Engineer: A tyrosine is the lone aromatic residue at this mostly helical site on the sporulation initiation factor Spo0A C-terminal domain-containing protein from Flavonifractor.

The target is: MEIAARLRQLGFPSNYVGFPYLACAISLVQTEPEYLYQVFKCLYPAVATAFQTSAACVERDIRTLLCAYWRSGGQPLLQAISPRPLTARPTVSELIALLSGYFQDVGDL

The starting nanobody is: DVQLVESGGGLVQPGGSLRLSCAASESDGSMEIMAWYRQGPGEQRELVAVIMYDSRHGYADSVKGRFTISRDNAKNMVYLLMSNLRPEDTAVYYCNRLFGEPWGQGTQVTVSS

The predicted pose of the binder on its target:
Amino acid sequence: MEIAARLRQLGFPSNYVGFPYLACAISLVQTEPEYLYQVFKCLYPAVATAFQTSAACVERDIRTLLCAYWRSGGQPLLQAISPRPLTARPTVSELIALLSGYFQDVGDL
Amino acid sequence: DVQLVESGGGLVQPGGSLRLSCAASESDGSMEIMAWYRQGPGEQRELVAVIMYDSRHGYADSVKGRFTISRDNAKNMVYLLMSNLRPEDTAVYYCNRLFGEPWGQGTQVTVSS
């Protein structure tokens, strides 16, 4: 199942500009997990190149999506899939990490 | 198709407790992520709690520390233990797969003195 379909199943609104950016970021991290250690230098620029935009726009647009998801009642799901307790809304890089880990776990079956 | 039946609702005083139950007609892969939702009068249905097949779980901030979701996979049951209930918890509570359809009848919880 493709990353975008998995994101829709988790309730992420696909009409946000950041939705395809998030899907791409997760896909890149699944191929090269080291992207998570250098999100601003490597991950966001790689997504930005694919969509002909800037790394700053990628991060901002994913953050806007995350904020919307959190406000619309996404907290319980993010808590459930997080390997550690969530006490606050995750950052964009933390979101990518926890989604990548979750999708890898279900994909290994 | 899996059929889900909610039960255990009722009238309770503030500070009281209730245990909601969700019985599934069968178990299959569609029950990987199960959830409790609620819908108050004139409100939109909101996600209250989720639970994974392996019992990892999460809660909405409004109920964290007061509600406990659990499941018994051998019995195809999902539960919601609600403690320290408040009038704003008054709603119809529904059990479903995460973002699943259709919705059952739900079980009414009313918190009133």
């Amino acid at each position: 199942m493709e990353i975008a379909a998995r994101l829709r199943q988790l309730g992420f609104p696909s009409n946000y500009v950041g939705f395809p950016y998030l899907a791409c970021a997760i896909s890149l991290v699944q191929t090269e997990p080291e992207y998570l250690y250098q999100v601003f230098k490597c991950l966001y620029p790689a997504v930005a190149t694919a969509f002909q935009t800037s790394a700053a726009c990628v991060e901002r647009d994913i953050r806007t999506l995350l904020c919307a998801y959190w406000r619309s009642g996404g907290q319980p799901l993010l808590q459930a899939i997080s390997p550690r307790p969530l006490t606050a809304r995750p950052t964009v890089s933390e979101l990518i990490a926890l989604l990548s880990g979750y999708f890898q776990d279900v994909g290994d079956l | 198709d899996v059929q889900l039946v909610e039960s255990g609702g009722g009238l309770v005083q503030p500070g009281g407790s209730l245990r909601l139950s969700c019985a599934a007609s069968e178990s299959d892969g569609s029950m990987e992520i199960m959830a409790w939702y609620r819908q108050g009068p004139g409100e939109q249905r909101e996600l209250v709690a989720v639970i994974m097949y392996d019992s990892r779980h999460g809660y909405a901030d409004s109920v964290k520390g007061r509600f406990t979701i659990s499941r018994d996979n051998a019995k195809n049951m999902v539960y919601l233990l609600m403690s320290n209930l408040r009038p704003e918890d008054t709603a119809v509570y529904y059990c479903n797969r995460l973002f699943g359809e259709p919705w059952g009848q739900g079980t009414q919880v009313t918190v009133s003195s």

Analyst: Every structure and binding outcome here is calculated, with none measured. Numbering is sequential along each chain, without an antibody scheme.

Engineer: What does isoleucine in place of Leu98, in the binder's CDR3, do?

Analyst: It outperforms the start in silico and becomes the incumbent. Leucine rests against target Leu77, whereas isoleucine only grazes Gln9 and Leu77, so the contacts don't explain the gain.

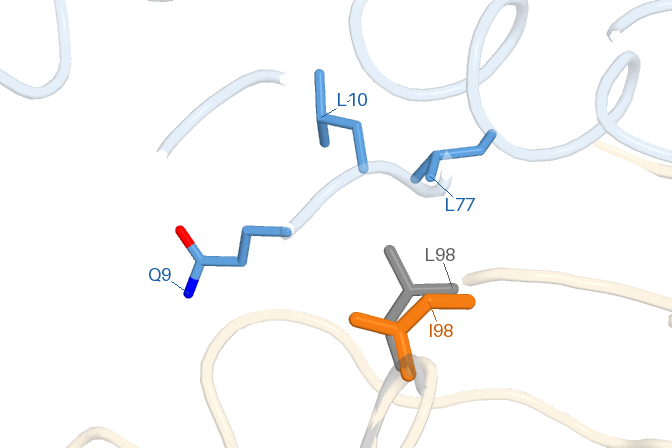
Isoleucine (orange) in place of Leu98 (gray), with target Gln9, Leu10 and Leu77 (blue). In every panel, a dashed line is a polar contact in that particular model; some don't hold up in repeat predictions, and the text doesn't count them.

Engineer: And leucine in place of Ile33 in CDR1, with threonine in place of Met52 in CDR2?

Analyst: The calculation strongly favors this mutant, and both swaps are kept. Position 33 shifts from target Leu77 to Tyr102. Threonine keeps methionine's contact with target Ala80 but gives up Ile81 and Tyr102, while binder Arg56 gains a hydrogen bond to Ala80's backbone. The smaller residue may make room for leucine, though neither swap is isolated.

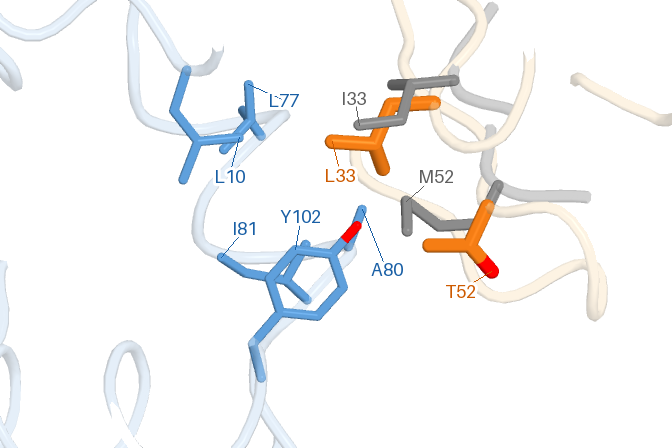
Leucine at 33 and threonine at 52, with target Leu77, Ala80 and Tyr102.

Engineer: Phenylalanine in place of Leu33, plus isoleucine in place of Val50 and phenylalanine in place of Tyr59 in CDR2?

Analyst: Strongly disfavored, with no reliable placement predicted. Val50 nestles against target Pro76, Leu77 and Ala80, so extra bulk there or at 33 may crowd the interface.

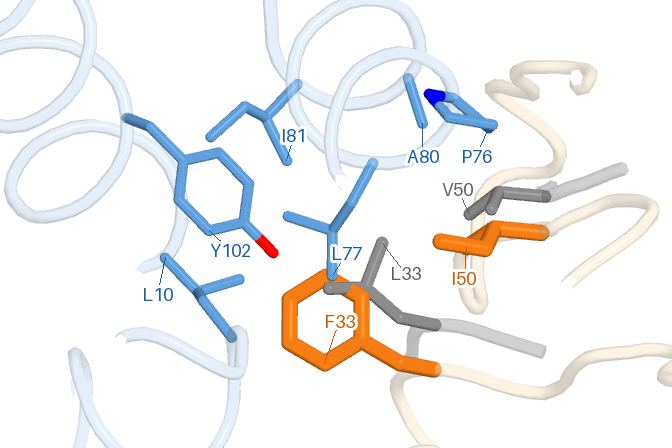
Phenylalanine at 33 and isoleucine at 50, with target Pro76, Leu77 and Tyr102.

Engineer: Tryptophan in place of Arg56 and methionine in place of His57 in CDR2, with tyrosine in place of Phe99 in CDR3?

Analyst: This underperforms badly in silico, and its docking is uncertain. Arg56 hydrogen-bonds to the backbone of target Ala80 and Ile81, which a rigid tryptophan may be unable to reach.

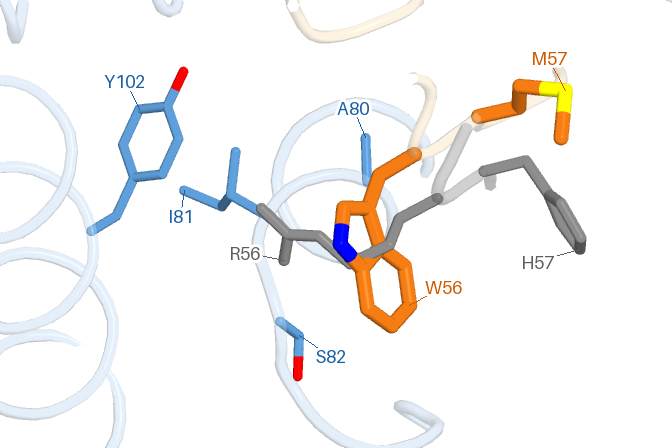
Tryptophan at 56 and methionine at 57, with target Ala80, Ile81 and Ser82.

Engineer: What about tryptophan in place of Phe99?

Analyst: It comes out about level, so the incumbent stays. Phenylalanine lies against target Gly11; tryptophan also covers Gln9 and Leu10 and hydrogen-bonds to Leu10's backbone. Those additions bring no clear predicted benefit.

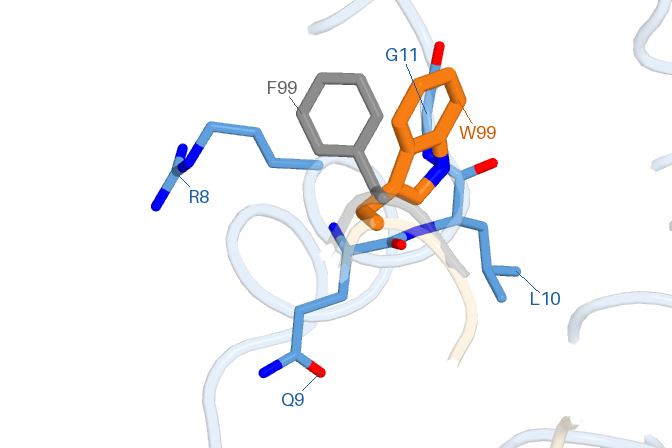
Tryptophan in place of Phe99, with target Gln9, Leu10 and Gly11.

Engineer: Alanine in place of Gly29 and histidine in place of Glu32 in CDR1, with threonine in place of His57?

Analyst: The calculation is roughly indifferent, and nothing is kept. Position 29 stays off the target and 57 stays peripheral. Where glutamate grazes target Tyr102, histidine hydrogen-bonds to it and meets Leu109, but binder Arg56 loses its Ala80 bond. These changes may cancel.

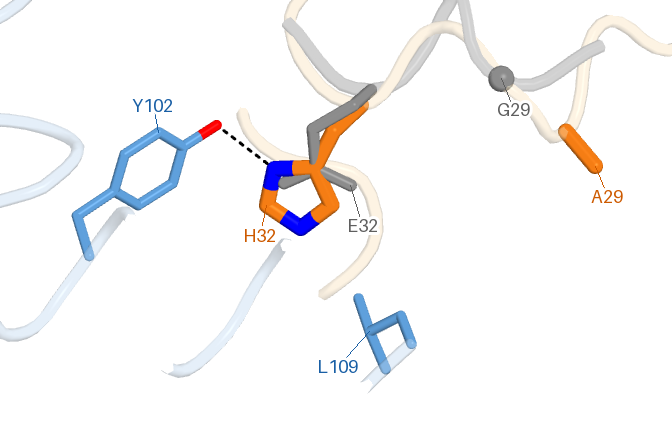
Histidine at 32 and alanine at 29, with target Tyr102 and Leu109.

Engineer: Tryptophan in place of Arg56, isoleucine in place of Tyr59 and glutamine in place of Ile98?

Analyst: The calculation heavily disfavors them and finds no convincing complex. Arg56's backbone bonds are at stake again, and polar glutamine probably suits target Leu77 less than isoleucine does.

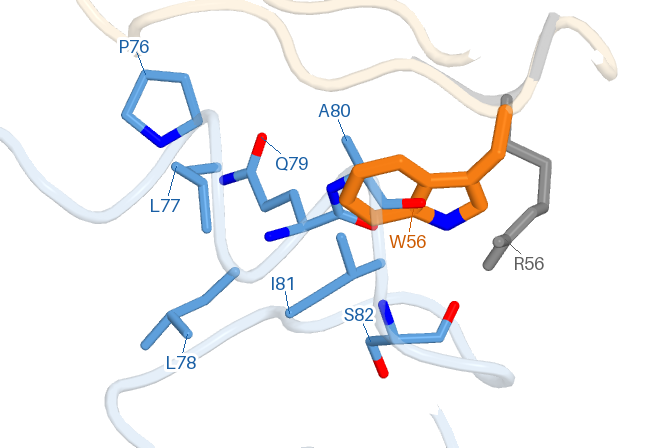
Tryptophan in place of Arg56, overlaid on the earlier pose, with target Ala80 and Ile81.

Engineer: Proline in place of Arg56?

Analyst: It underperforms by a wide margin in silico. The bonds to target Ala80 and Ile81 vanish, proline makes no lasting contact, and the binder sits differently. Proline cannot donate hydrogen bonds and may also distort the loop.

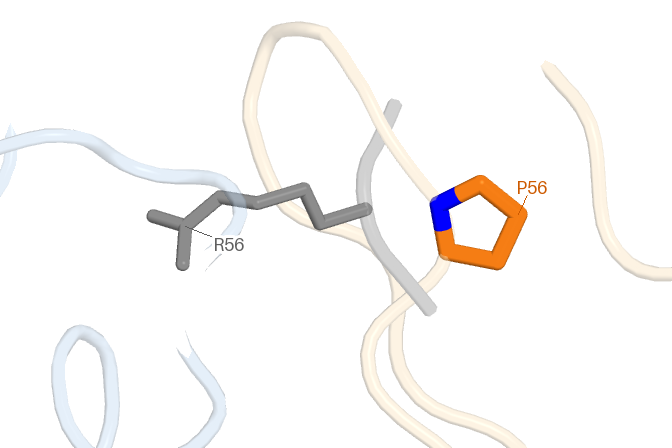
Proline in place of Arg56, with the old binder overlaid on the new pose.

Engineer: Serine in place of Gly58 and leucine in place of Tyr59, both in CDR2?

Analyst: The pair is sharply disfavored, leaving no dependable pose. Gly58 skims target Pro76, Gln79 and Ala80, and Tyr59's backbone hydrogen-bonds to Gln79. A side chain at 58 might disturb that close approach.

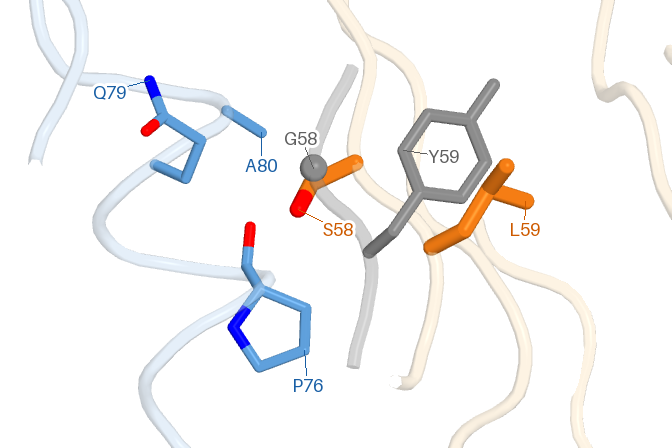
Serine at 58 and leucine at 59, with target Pro76, Gln79 and Ala80.

Engineer: Threonine in place of Glu32, histidine in place of Gly58 and tryptophan in place of Tyr59?

Analyst: In silico this greatly underperforms, and its position is unresolved. Two larger side chains may overfill the stretch beside target Gln79, though the swap at 32 could contribute.

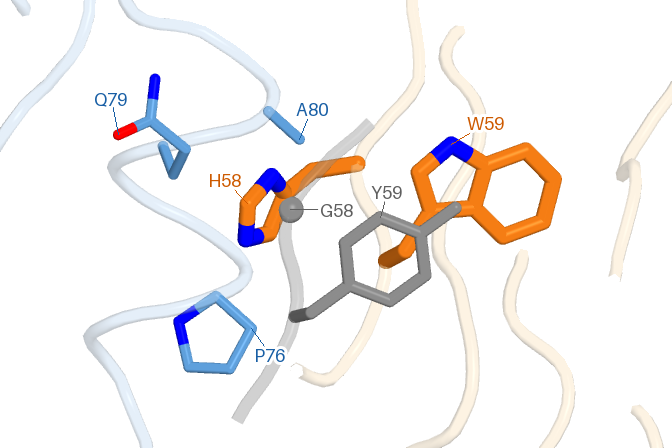
Histidine at 58 and tryptophan at 59, with target Pro76, Gln79 and Ala80.

Engineer: Asparagine in place of Tyr59 with glutamine in place of Ile98?

Analyst: Heavily disfavored by the calculation, without a trustworthy pose. Glutamine removes a hydrophobic partner for target Leu77. Tyr59 bonds through its backbone, so its ring may matter indirectly, by supporting the local fold.

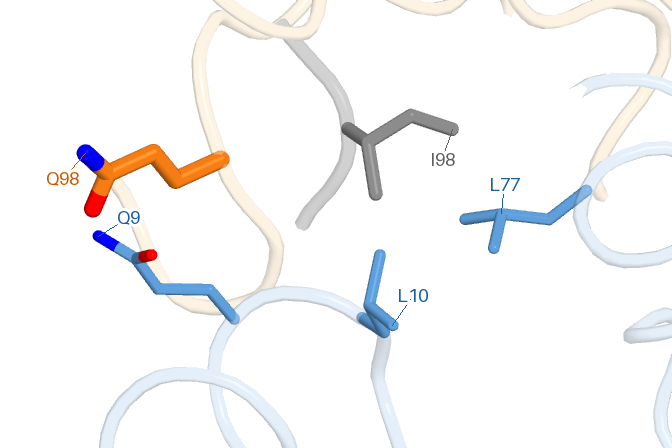
Glutamine in place of Ile98, with target Gln9, Leu10 and Leu77.

Engineer: Asparagine in place of Leu33, threonine in place of Val50 and glutamate in place of Phe99?

Analyst: That mutant underperforms severely in silico and cannot be placed with confidence. Hydrophobic residues facing target Tyr102, Leu77 and Gly11 all become polar or charged, likely making them costlier to bury.

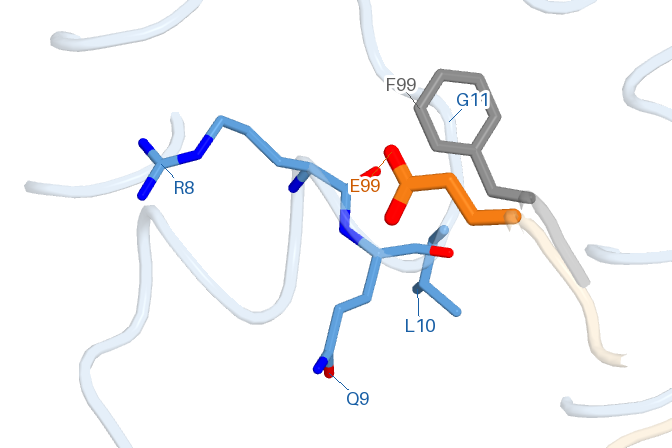
Glutamate in place of Phe99, overlaid on the earlier pose, with target Leu10 and Gly11.

Engineer: Isoleucine in place of Leu33, and asparagine in place of both Tyr59 and Phe99?

Analyst: The calculation strongly disfavors it. Positions 33 and 59 keep their contacts, and Asn99 hydrogen-bonds to the backbone of target Gln9 and Leu10. However, the packing against Gly11 goes, as does binder Arg56's Ala80 bond. New polar bonds may not repay the loss of aromatic rings.

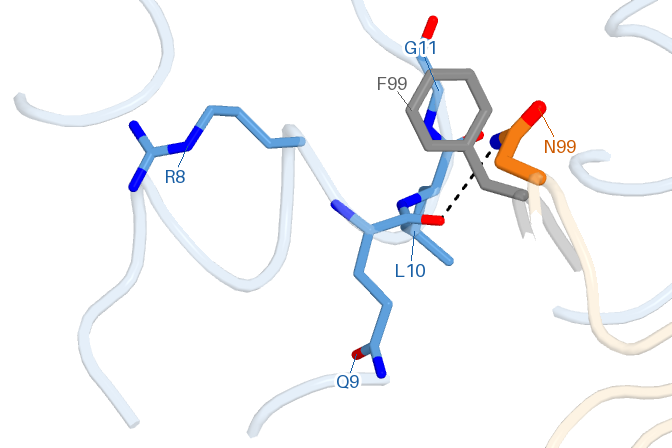
Asparagine in place of Phe99, with target Gln9, Leu10 and Gly11.

Engineer: How about tyrosine in place of Leu33?

Analyst: It falls far behind in silico. Tyrosine retains target Tyr102, adds a hydrogen bond to it, and reaches Gln9, Leu10 and Leu77. Binder Glu32 and Arg56 gain packing too, but target Ala80 loses its packing with Val50 and Thr52 and its bond from Arg56. The larger ring seems to unseat CDR2.

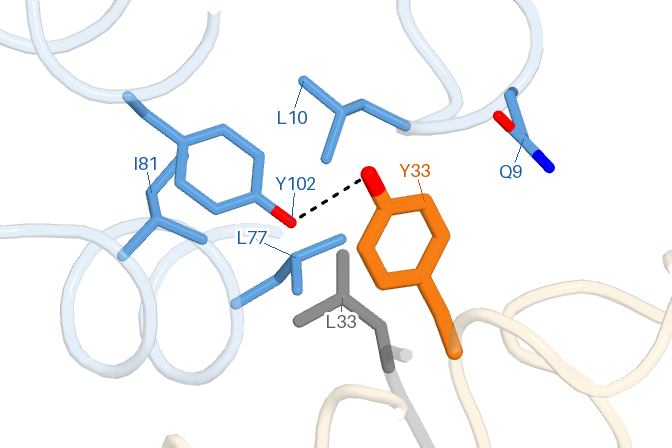
Tyrosine in place of Leu33, with target Leu10, Leu77 and Tyr102.

Engineer: Glycine in place of Glu32, and isoleucine in place of both Val50 and Phe99?

Analyst: Strongly disfavored, with no settled arrangement predicted. Glycine may loosen CDR1, while the isoleucines may crowd target Pro76 or cover Gly11 less well than a flat ring.

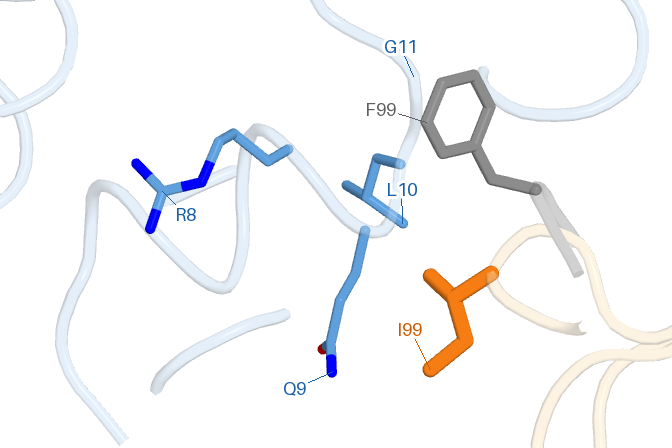
Isoleucine in place of Phe99, overlaid on the earlier pose, with target Leu10 and Gly11.

Engineer: Isoleucine in place of Met31 in CDR1, threonine in place of His57 and tryptophan in place of Phe99?

Analyst: Together they outperform the incumbent in silico and are kept. Position 31 still has no stable contact, 57 still brushes target Gln79 and Ala80, and Trp99 only skims Leu10 and Gly11. Binder Glu32 gains a hydrogen bond to target Tyr102, so the benefit may be indirect, and no single swap can claim it.

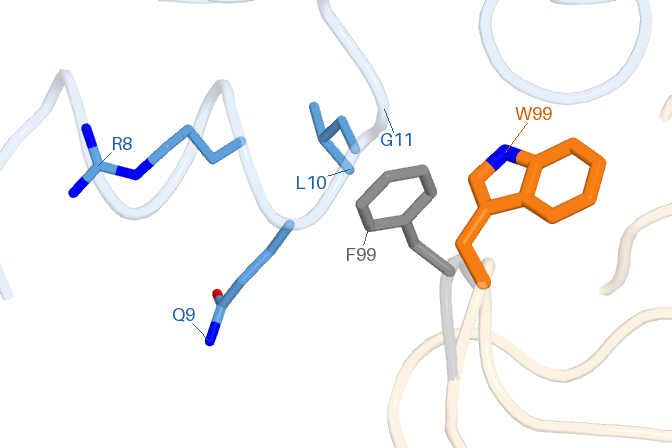
Tryptophan in place of Phe99, with target Gln9, Leu10 and Gly11.

Engineer: Which design is best overall?

Analyst: That mutant, carrying Ile31, Leu33, Thr52, Thr57, Ile98 and Trp99. The calculation greatly favors it over the start, with moderate confidence in the interface.

Its sequence is: DVQLVESGGGLVQPGGSLRLSCAASESDGSIELMAWYRQGPGEQRELVAVITYDSRTGYADSVKGRFTISRDNAKNMVYLLMSNLRPEDTAVYYCNRIWGEPWGQGTQVTVSS

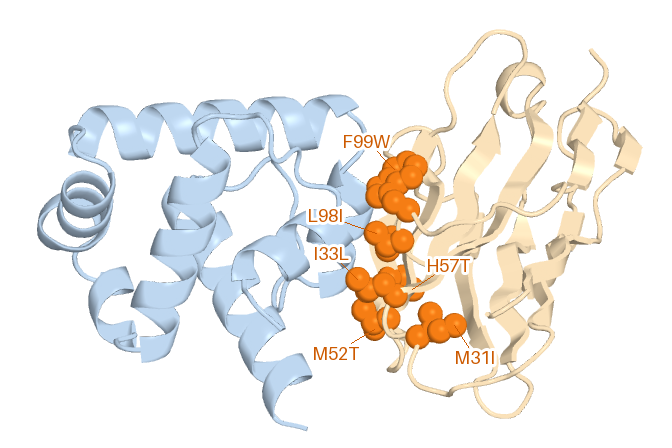
The final complex, with the target pale blue, the binder pale orange and changed side chains as orange spheres.

Engineer: So what does this target want from a binder?

Analyst: The predictions favor modestly sized, mostly hydrophobic side chains at the center. Binder Leu47, Val50, Thr52 and Ile98 cover target Pro76, Leu77, Ala80 and Leu10, and leucine is preferred to tyrosine at 33. Hydrogen bonds surround them, running from binder to target: Glu32 to Tyr102, Arg56 to Ile81's backbone, Tyr59's backbone to Gln79, and framework Asp61 to Gln75.

They also favor keeping Gly58, Tyr59 and a large aromatic at 99, though the evidence comes from combined swaps. They argue against a bulky ring at 33, proline at 56 and polar replacements across the hydrophobic patch.